# Fitting a minibinder to dihydrofolate reductase

A proline juts from a surface loop of the target, bacterial dihydrofolate reductase, and several side chains of a 77-residue minibinder gather around its ring. Every structure and binding outcome here is a computed prediction, not a measurement.

Target: MDIIVAVSENWGIGKSNKLLFNIPDDMARFRALSRGKTLIMGRETLESLPGGKPLPGRRNIVLTHRENYDAKGAEVVGSFKELFELLGEGIEDAALIGGGSLFSQLLSKCRKAYVTKIFAAPDADRYFPDLDADPEWVLESDEGDRYYNDLRYRFLVYSNKTPEC

Starting binder: NELKKEFKRLMRRVAKKYERNGGKLPMSSRLFTFFQMFQLTFDDDDDDDDDDDDGFFAMYSDEEIAEVIEEMKKALQ

Predicted structure:
Amino acid sequence: MDIIVAVSENWGIGKSNKLLFNIPDDMARFRALSRGKTLIMGRETLESLPGGKPLPGRRNIVLTHRENYDAKGAEVVGSFKELFELLGEGIEDAALIGGGSLFSQLLSKCRKAYVTKIFAAPDADRYFPDLDADPEWVLESDEGDRYYNDLRYRFLVYSNKTPEC
Amino acid sequence: NELKKEFKRLMRRVAKKYERNGGKLPMSSRLFTFFQMFQLTFDDDDDDDDDDDDGFFAMYSDEEIAEVIEEMKKALQ
Repeated sequence: MDIIVAVSENWGIGKSNKLLFNIPDDMARFRALSRGKTLIMGRETLESLPGGKPLPGRRNIVLTHRENYDAKGAEVVGSFKELFELLGEGIEDAALIGGGSLFSQLLSKCRKAYVTKIFAAPDADRYFPDLDADPEWVLESDEGDRYYNDLRYRFLVYSNKTPEC
Repeated sequence: NELKKEFKRLMRRVAKKYERNGGKLPMSSRLFTFFQMFQLTFDDDDDDDDDDDDGFFAMYSDEEIAEVIEEMKKALQ
């Protein structure tokens, strides 16, 4: 299982159920990375997608404890046990796309994190773990500076030294 | 069909105008929602590749698509 995430300079990912950034090249990178993958997300992440809808052309799985949750066509699981039973070997082709709680709980099980780092610090109330402070995670790739208007950003890849099974 | 082709053509024009204007193109909330979903679904270089068409257009009625087409024409004026 891999991670796809866009973070601010201080690892912020969202505010009031909204993403912090809207960068066209980041959307294109996400589209390319998510192709052929099963997307794993929490309820708040689904609701932050355009129109609160699952992304077309990909398998969408929402993890929530809510009973009878209308996931707008996404598959629903109530626990990590159900998630891993549903996917089996397919977990290798899965992408975790948020939110902050799922990132924190599943980080140790992920192999790679495809991180877009935006060098701005808007106010945020959801965060991704600081991978630069985590000794289990190594920066593998840095594509260098890119710009969209006033925003400087980078496409990064981190790898986990010892992913849990 | 011709409705889907018109939608994709206009949405690509909206995307180019949006970028040219530094992300400051006025849009209704509905048009912006469709714009974001489009950007997450279709590549810039896809002409008529149908791999993602059925998934995207299955989420919306023909009436909604036609209404968004008219909103795009307005935003492109």

That proline is target P56. Target residues are always marked as such; all others are the binder's. Each round makes swaps in the template, the best design so far.

## The second helix and its surroundings

Q: F32, in helix 2, grazes target N22. True or false: F32M changes predicted binding very little.

A: True, and the template stays. M32 has no steady contact, while Y60 now meets target K53. The ring was probably contributing little.

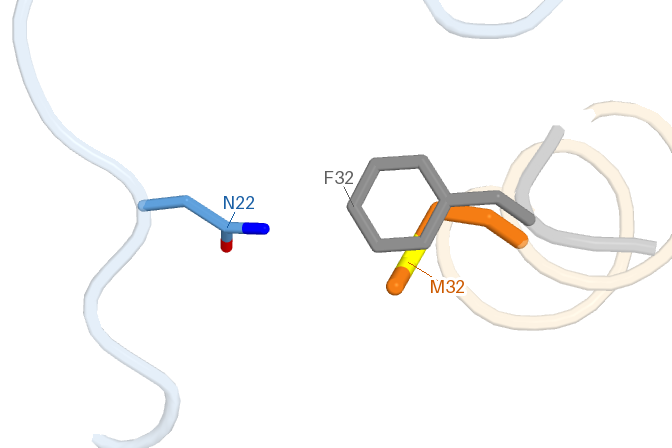
F32M beside target N22, with the old side chain gray, the new one orange and the target blue. Dashes in these pictures mark polar contacts in a single prediction; the description keeps to bonds found in a majority of the models.

Q: G23 brushes target Y148. L40 nestles among target M27, F30, P50 and L55 and makes a backbone hydrogen bond to target R58. F42 makes one to target R31, and D43 forms salt bridges with target R31 and R35. Are G23P, L40R, F42E and D43E together enhancing, neutral or detrimental to predicted affinity?

A: Detrimental, so they are dropped. No reliable pose emerges. Putting arginine's charge in a greasy hollow is a plausible cause, though no swap is isolated.

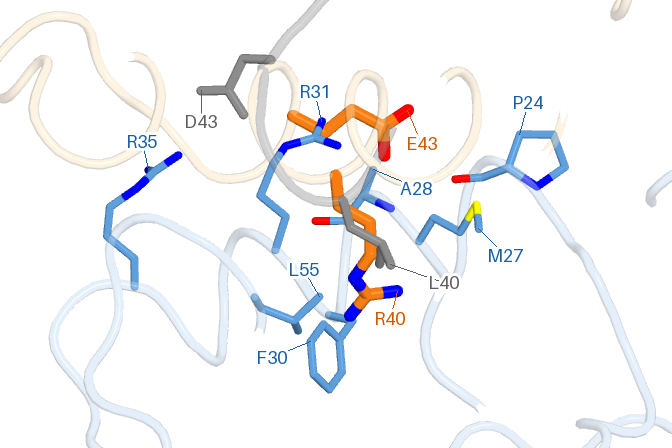
L40R and D43E overlaid on the template, near target M27, F30, R31, R35 and L55.

Q: D52, in helix 3, just reaches target G57. How would D52L change the interaction?

A: It is predicted to strengthen it, and L52 enters the template. Leucine rests against target P56, whose nonpolar ring likely suits it better than a carboxylate. G23 also gains a backbone hydrogen bond to target Y148, and M37 and Y60 meet target K53.

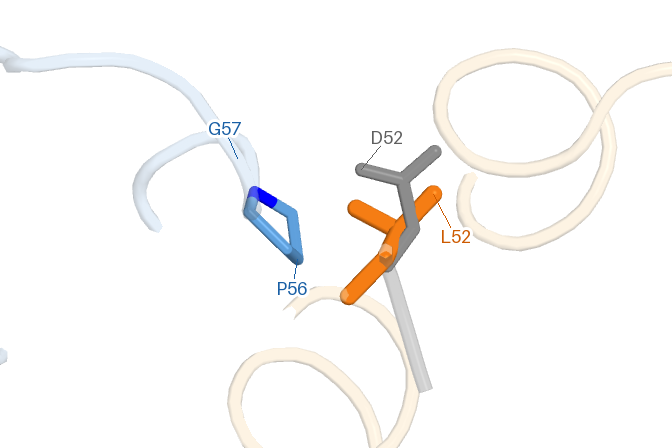
D52L beside target P56 and G57.

Q: G22 and Q39 make backbone hydrogen bonds to target N149 and R31, respectively. M37 lies against target P50, K53, L55 and P56, and M59 against target K53 and P56. Does combining G22H, M37D, Q39D and M59L weaken or strengthen the association?

A: It greatly weakens the modelled association, and the template stands. The variant cannot be placed with confidence. One suspect is D37, whose charge would have to shed water to occupy methionine's largely nonpolar seat.

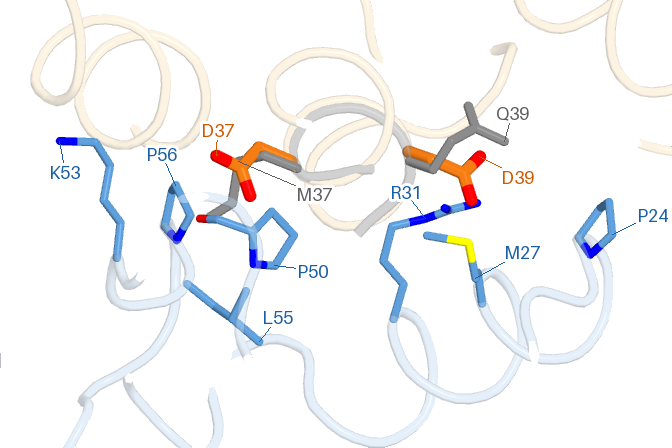
M37D and Q39D overlaid on the template, near target M27, R31, P50, L55 and P56.

Q: Y18, in helix 1, skims target N22 and Y148, and loop residue D44 skims target R31. Will the target be bound less tightly after Y18H and D44F?

A: No, about equally tightly by prediction, and neither is kept. Neither new residue holds a contact, and G23 loses its bond to target Y148. These edge positions seem to carry little here.

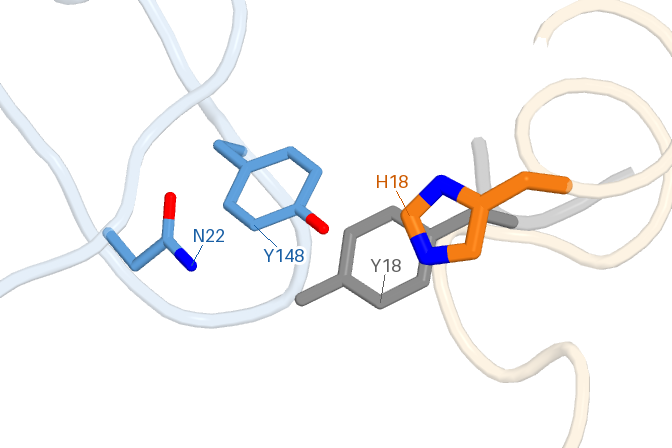
Y18H beside target N22 and Y148.

## Where the second helix meets the acidic loop

Q: F42, just past helix 2, has a backbone hydrogen bond to target R31. True or false: F42P changes binding very little.

A: False; predicted binding deteriorates sharply, and F42 stays. No dependable pose remains. Proline restricts the backbone and lacks an amide hydrogen, so it may distort the turn that meets target R31.

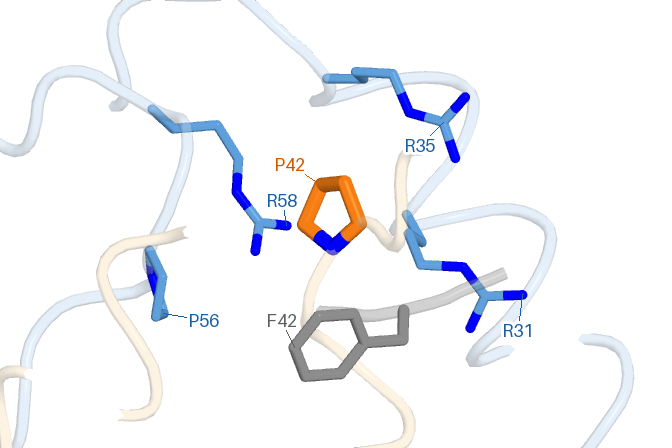
F42P overlaid on the template, near target R31, R35, P56 and R58.

Q: Q36 leans on target P50, Q39 bonds to target R31, D43 pairs with target R31 and R35, and M59 covers target K53 and P56. Is the set Q36M, Q39D, D43K and M59V enhancing, neutral or detrimental?

A: Strongly detrimental to computed affinity, so it is discarded. The pose is uncertain. Lysine may repel the arginines, and aspartate and valine are poorer helix formers, but the blame cannot be divided.

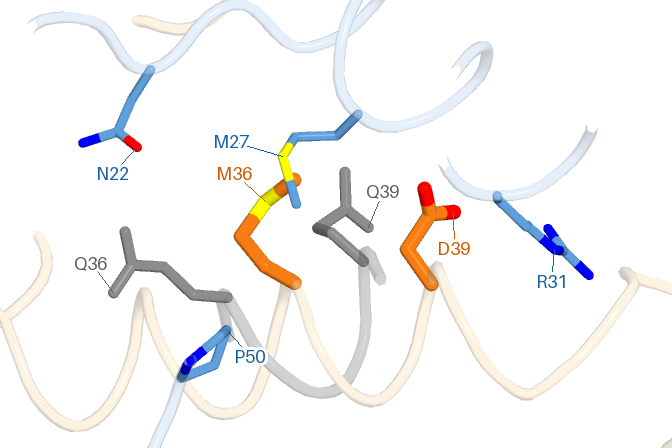
Q36M and Q39D near target N22, M27, R31 and P50.

Q: D43 pairs with target R31 and R35, while G55, in helix 3, grazes target P56. How would D43T with G55V change the interaction?

A: Little change is predicted, and the template stays. T43 rests on target R31 without the salt bridges, and V55 meets target P56 as F56 loses it. Either the bridges are dispensable or gains offset losses.

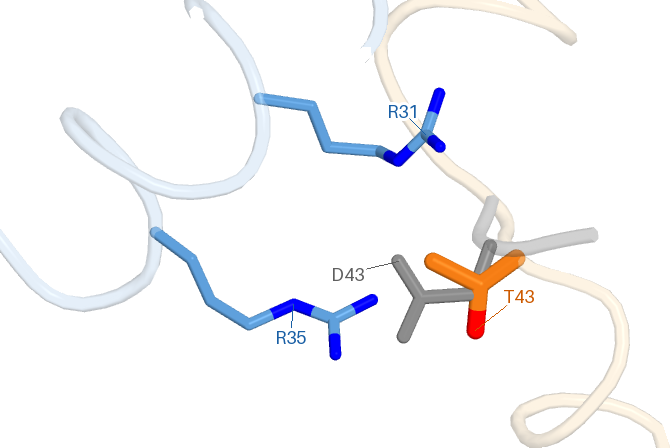
D43T beside target R31 and R35.

Q: T41 ends helix 2 against target P56. Does T41Q weaken or strengthen the association?

A: It weakens it severely in the prediction, so T41 remains. No convincing pose is found. The longer, more polar glutamine probably cannot fit where compact threonine does.

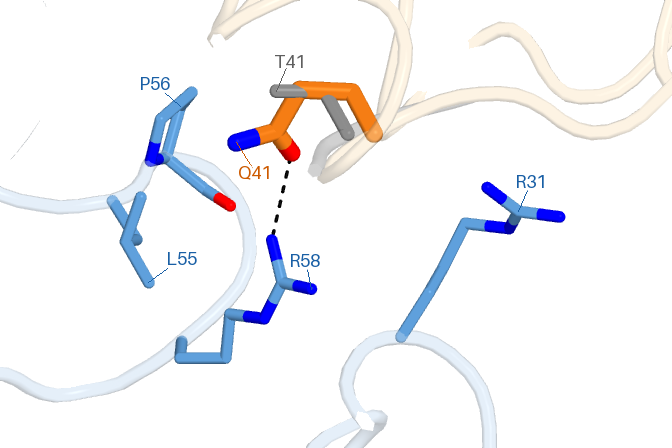
T41Q near target R31, L55, P56 and R58.

Q: Y18 brushes target N22 and Y148, F32 brushes target N22, Q39 bonds to target R31, and Y60 lies on target K53. Will binding be looser after Y18F, F32M, Q39Y and Y60F?

A: Yes, predicted binding is far looser, and all are dropped. There is no trustworthy pose to explain it. F32M alone was neutral earlier, which points toward tyrosine's bulk at 39 or the lost hydroxyls at 18 and 60.

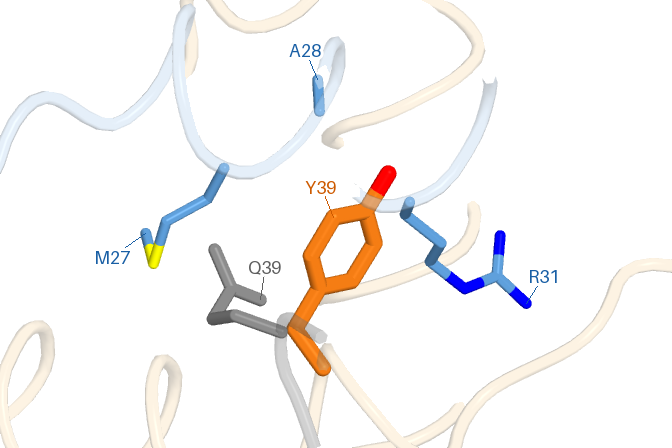
Q39Y near target M27, A28 and R31.

## Along the target's proline-rich loop

Q: G55 makes only glancing contact with target P56. True or false: G55A changes binding very little.

A: False; predicted binding improves, and A55 joins the template. It only skims target P56 and G57. Y18 and E19 now reach target P24, while L52 eases off target P56. Alanine may steady helix 3, which valine, tried alongside D43T, would do less well.

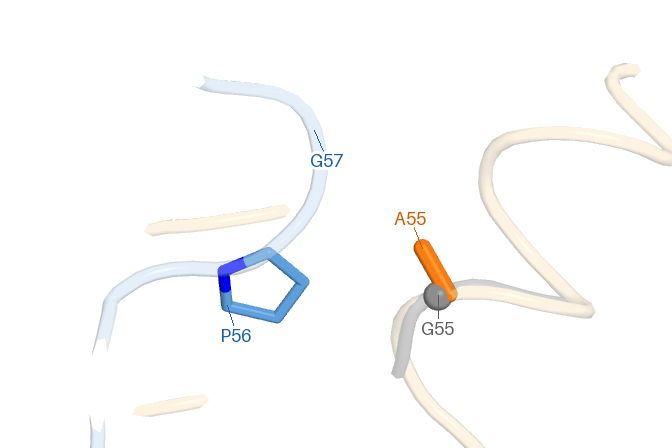
G55A beside target P56 and G57.

Q: T33, in helix 2, sits on target P50, and M59, in helix 3, on target K53 and P56. Classify T33S with M59L: enhancing, neutral or detrimental?

A: Enhancing, as modelled, and both are kept. S33 hydrogen-bonds to the backbone of target G51. L59 retains methionine's contacts and adds a backbone hydrogen bond to target K53, while A55 settles on target P56 and Y18 leaves target P24. Either new bond could explain the gain.

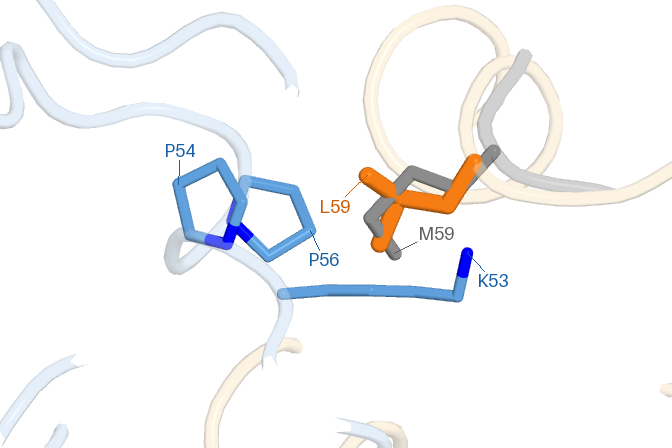
M59L near target K53, P54 and P56.

## Across the helical face

Q: E19 touches target P24, Q39 touches target M27 and bonds to target R31, and D43 and D46 now pair with target R35. How would E19K, Q39M, D43P and D46E change the interaction?

A: They are predicted to strengthen it, and all enter the template. K19 and M39 preserve the old contacts, P43 grazes target R31, and E46 has no steady partner. Y18 regains target P24 and Q36 bonds to target N22, though T41 loses a backbone bond to target R35. Methionine may suit nonpolar target M27 better, and the salt bridges appear expendable.

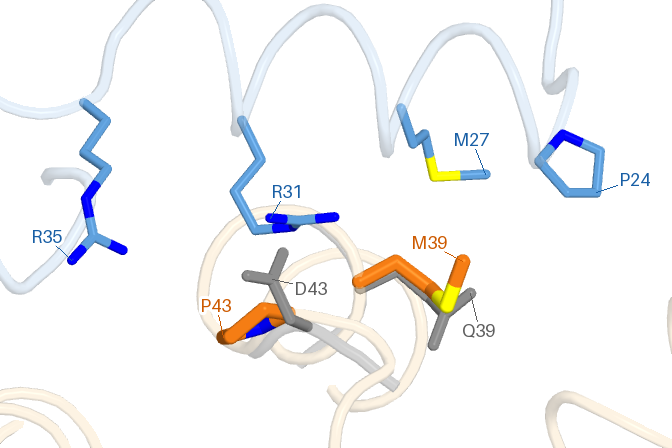
Q39M and D43P near target P24, M27, R31 and R35.

Q: Q36 hydrogen-bonds to target N22 and lies across target M27 and P50. Does Q36G weaken or strengthen the association?

A: It weakens the computed association, so Q36 stays. Glycine scarcely reaches target P50. Removing the side chain costs a bond and packing, and probably loosens helix 2.

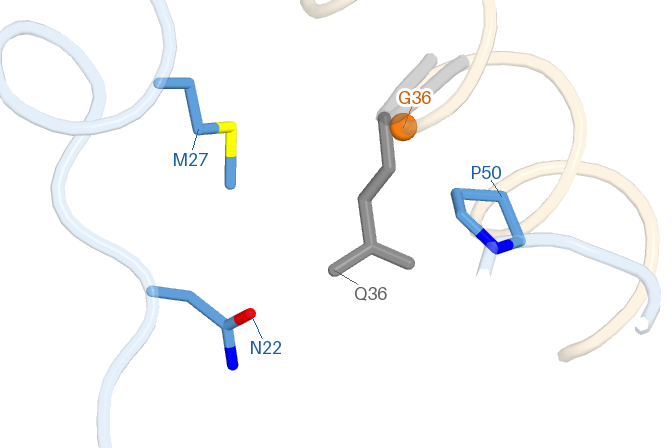
Q36G near target N22, M27 and P50.

Q: M37 fits among target P50, K53, L55 and P56. Will the target be held less tightly after M37F?

A: Yes, much less tightly by prediction, and M37 stays. F37 keeps those partners and adds target P54, but A55 and L59 lose target P56, and L59 loses its bond to target K53. The rigid ring seems to wedge helix 3 away.

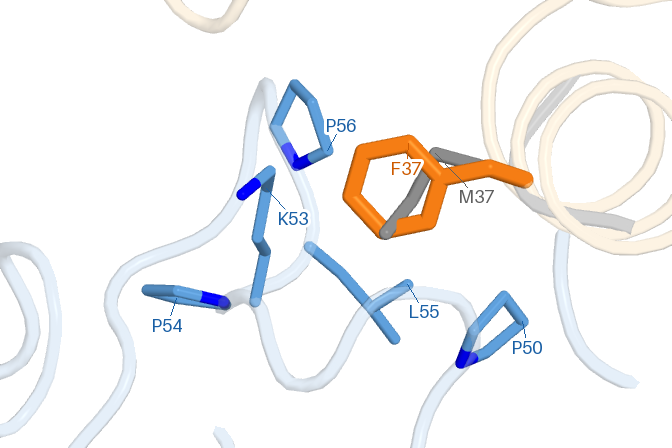
M37F among target P50, K53, P54, L55 and P56.

Q: In helix 1, E2 and V14 have no steady target contact and K19 touches target P24. L52 skims target P56 and G57. True or false: E2A, V14L, K19E and L52D together change binding very little.

A: False; predicted binding deteriorates, and the template stands. A2 and L14 remain out of contact. E19 still touches target P24 but lies near target D25, a possible repulsion. D52 pairs with target R35, yet F56 loses target P56 and L59 loses target K53, suggesting that helix 3 shifts.

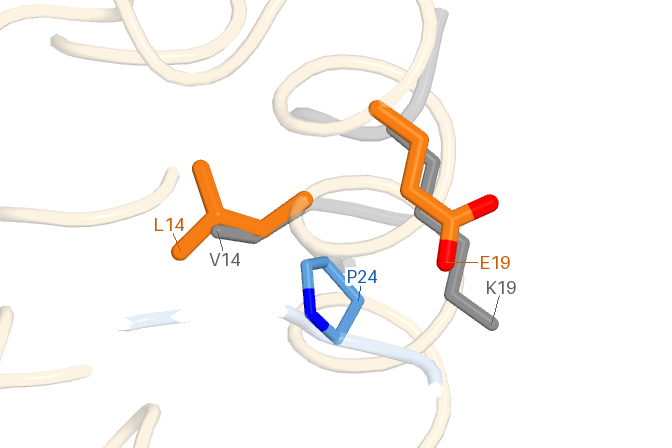
K19E and V14L, with target P24.

## The whole interface

The best design carries E19K, T33S, Q39M, D43P, D46E, D52L, G55A and M59L. It is predicted to bind far better than the start, with a confidently modelled interface.

Final binder: NELKKEFKRLMRRVAKKYKRNGGKLPMSSRLFSFFQMFMLTFPDDEDDDDDLDDAFFALYSDEEIAEVIEEMKKALQ

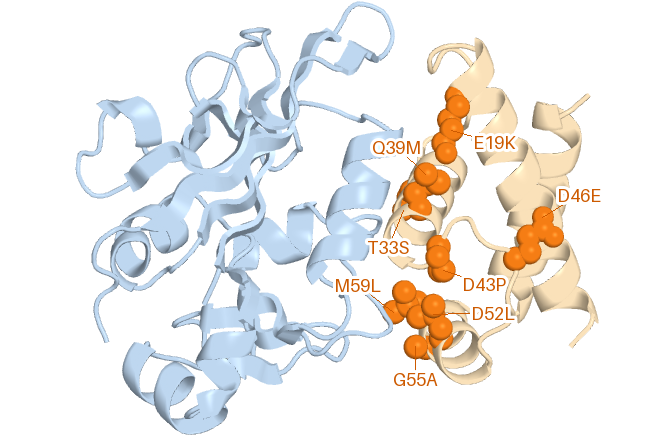
The final complex, with the target pale blue, the binder pale orange and side chains changed from the start as orange spheres.

The predictions favor a largely nonpolar helix 2: flexible M37 against target P50, L55 and P56, L40 against target M27 and F30, and compact T41 on target P56. Polar Q36 and S33 border this core, bonding to target N22 and G51. In helix 3 they favor leucine at 52 and alanine at 55, with F56 and L59 also covering target P56. K19, S33, M39 and L59 are supported only as parts of combinations.

Backbone hydrogen bonds to target R31 and R58 persist, whereas the acidic loop's salt bridges seem optional. The predictions disfavor glycine at 36, phenylalanine at 37, glutamine at 41 and proline at 42. Less certainly, they argue against charges at 37, 39 and 40, tyrosine at 39, and an acid at 19.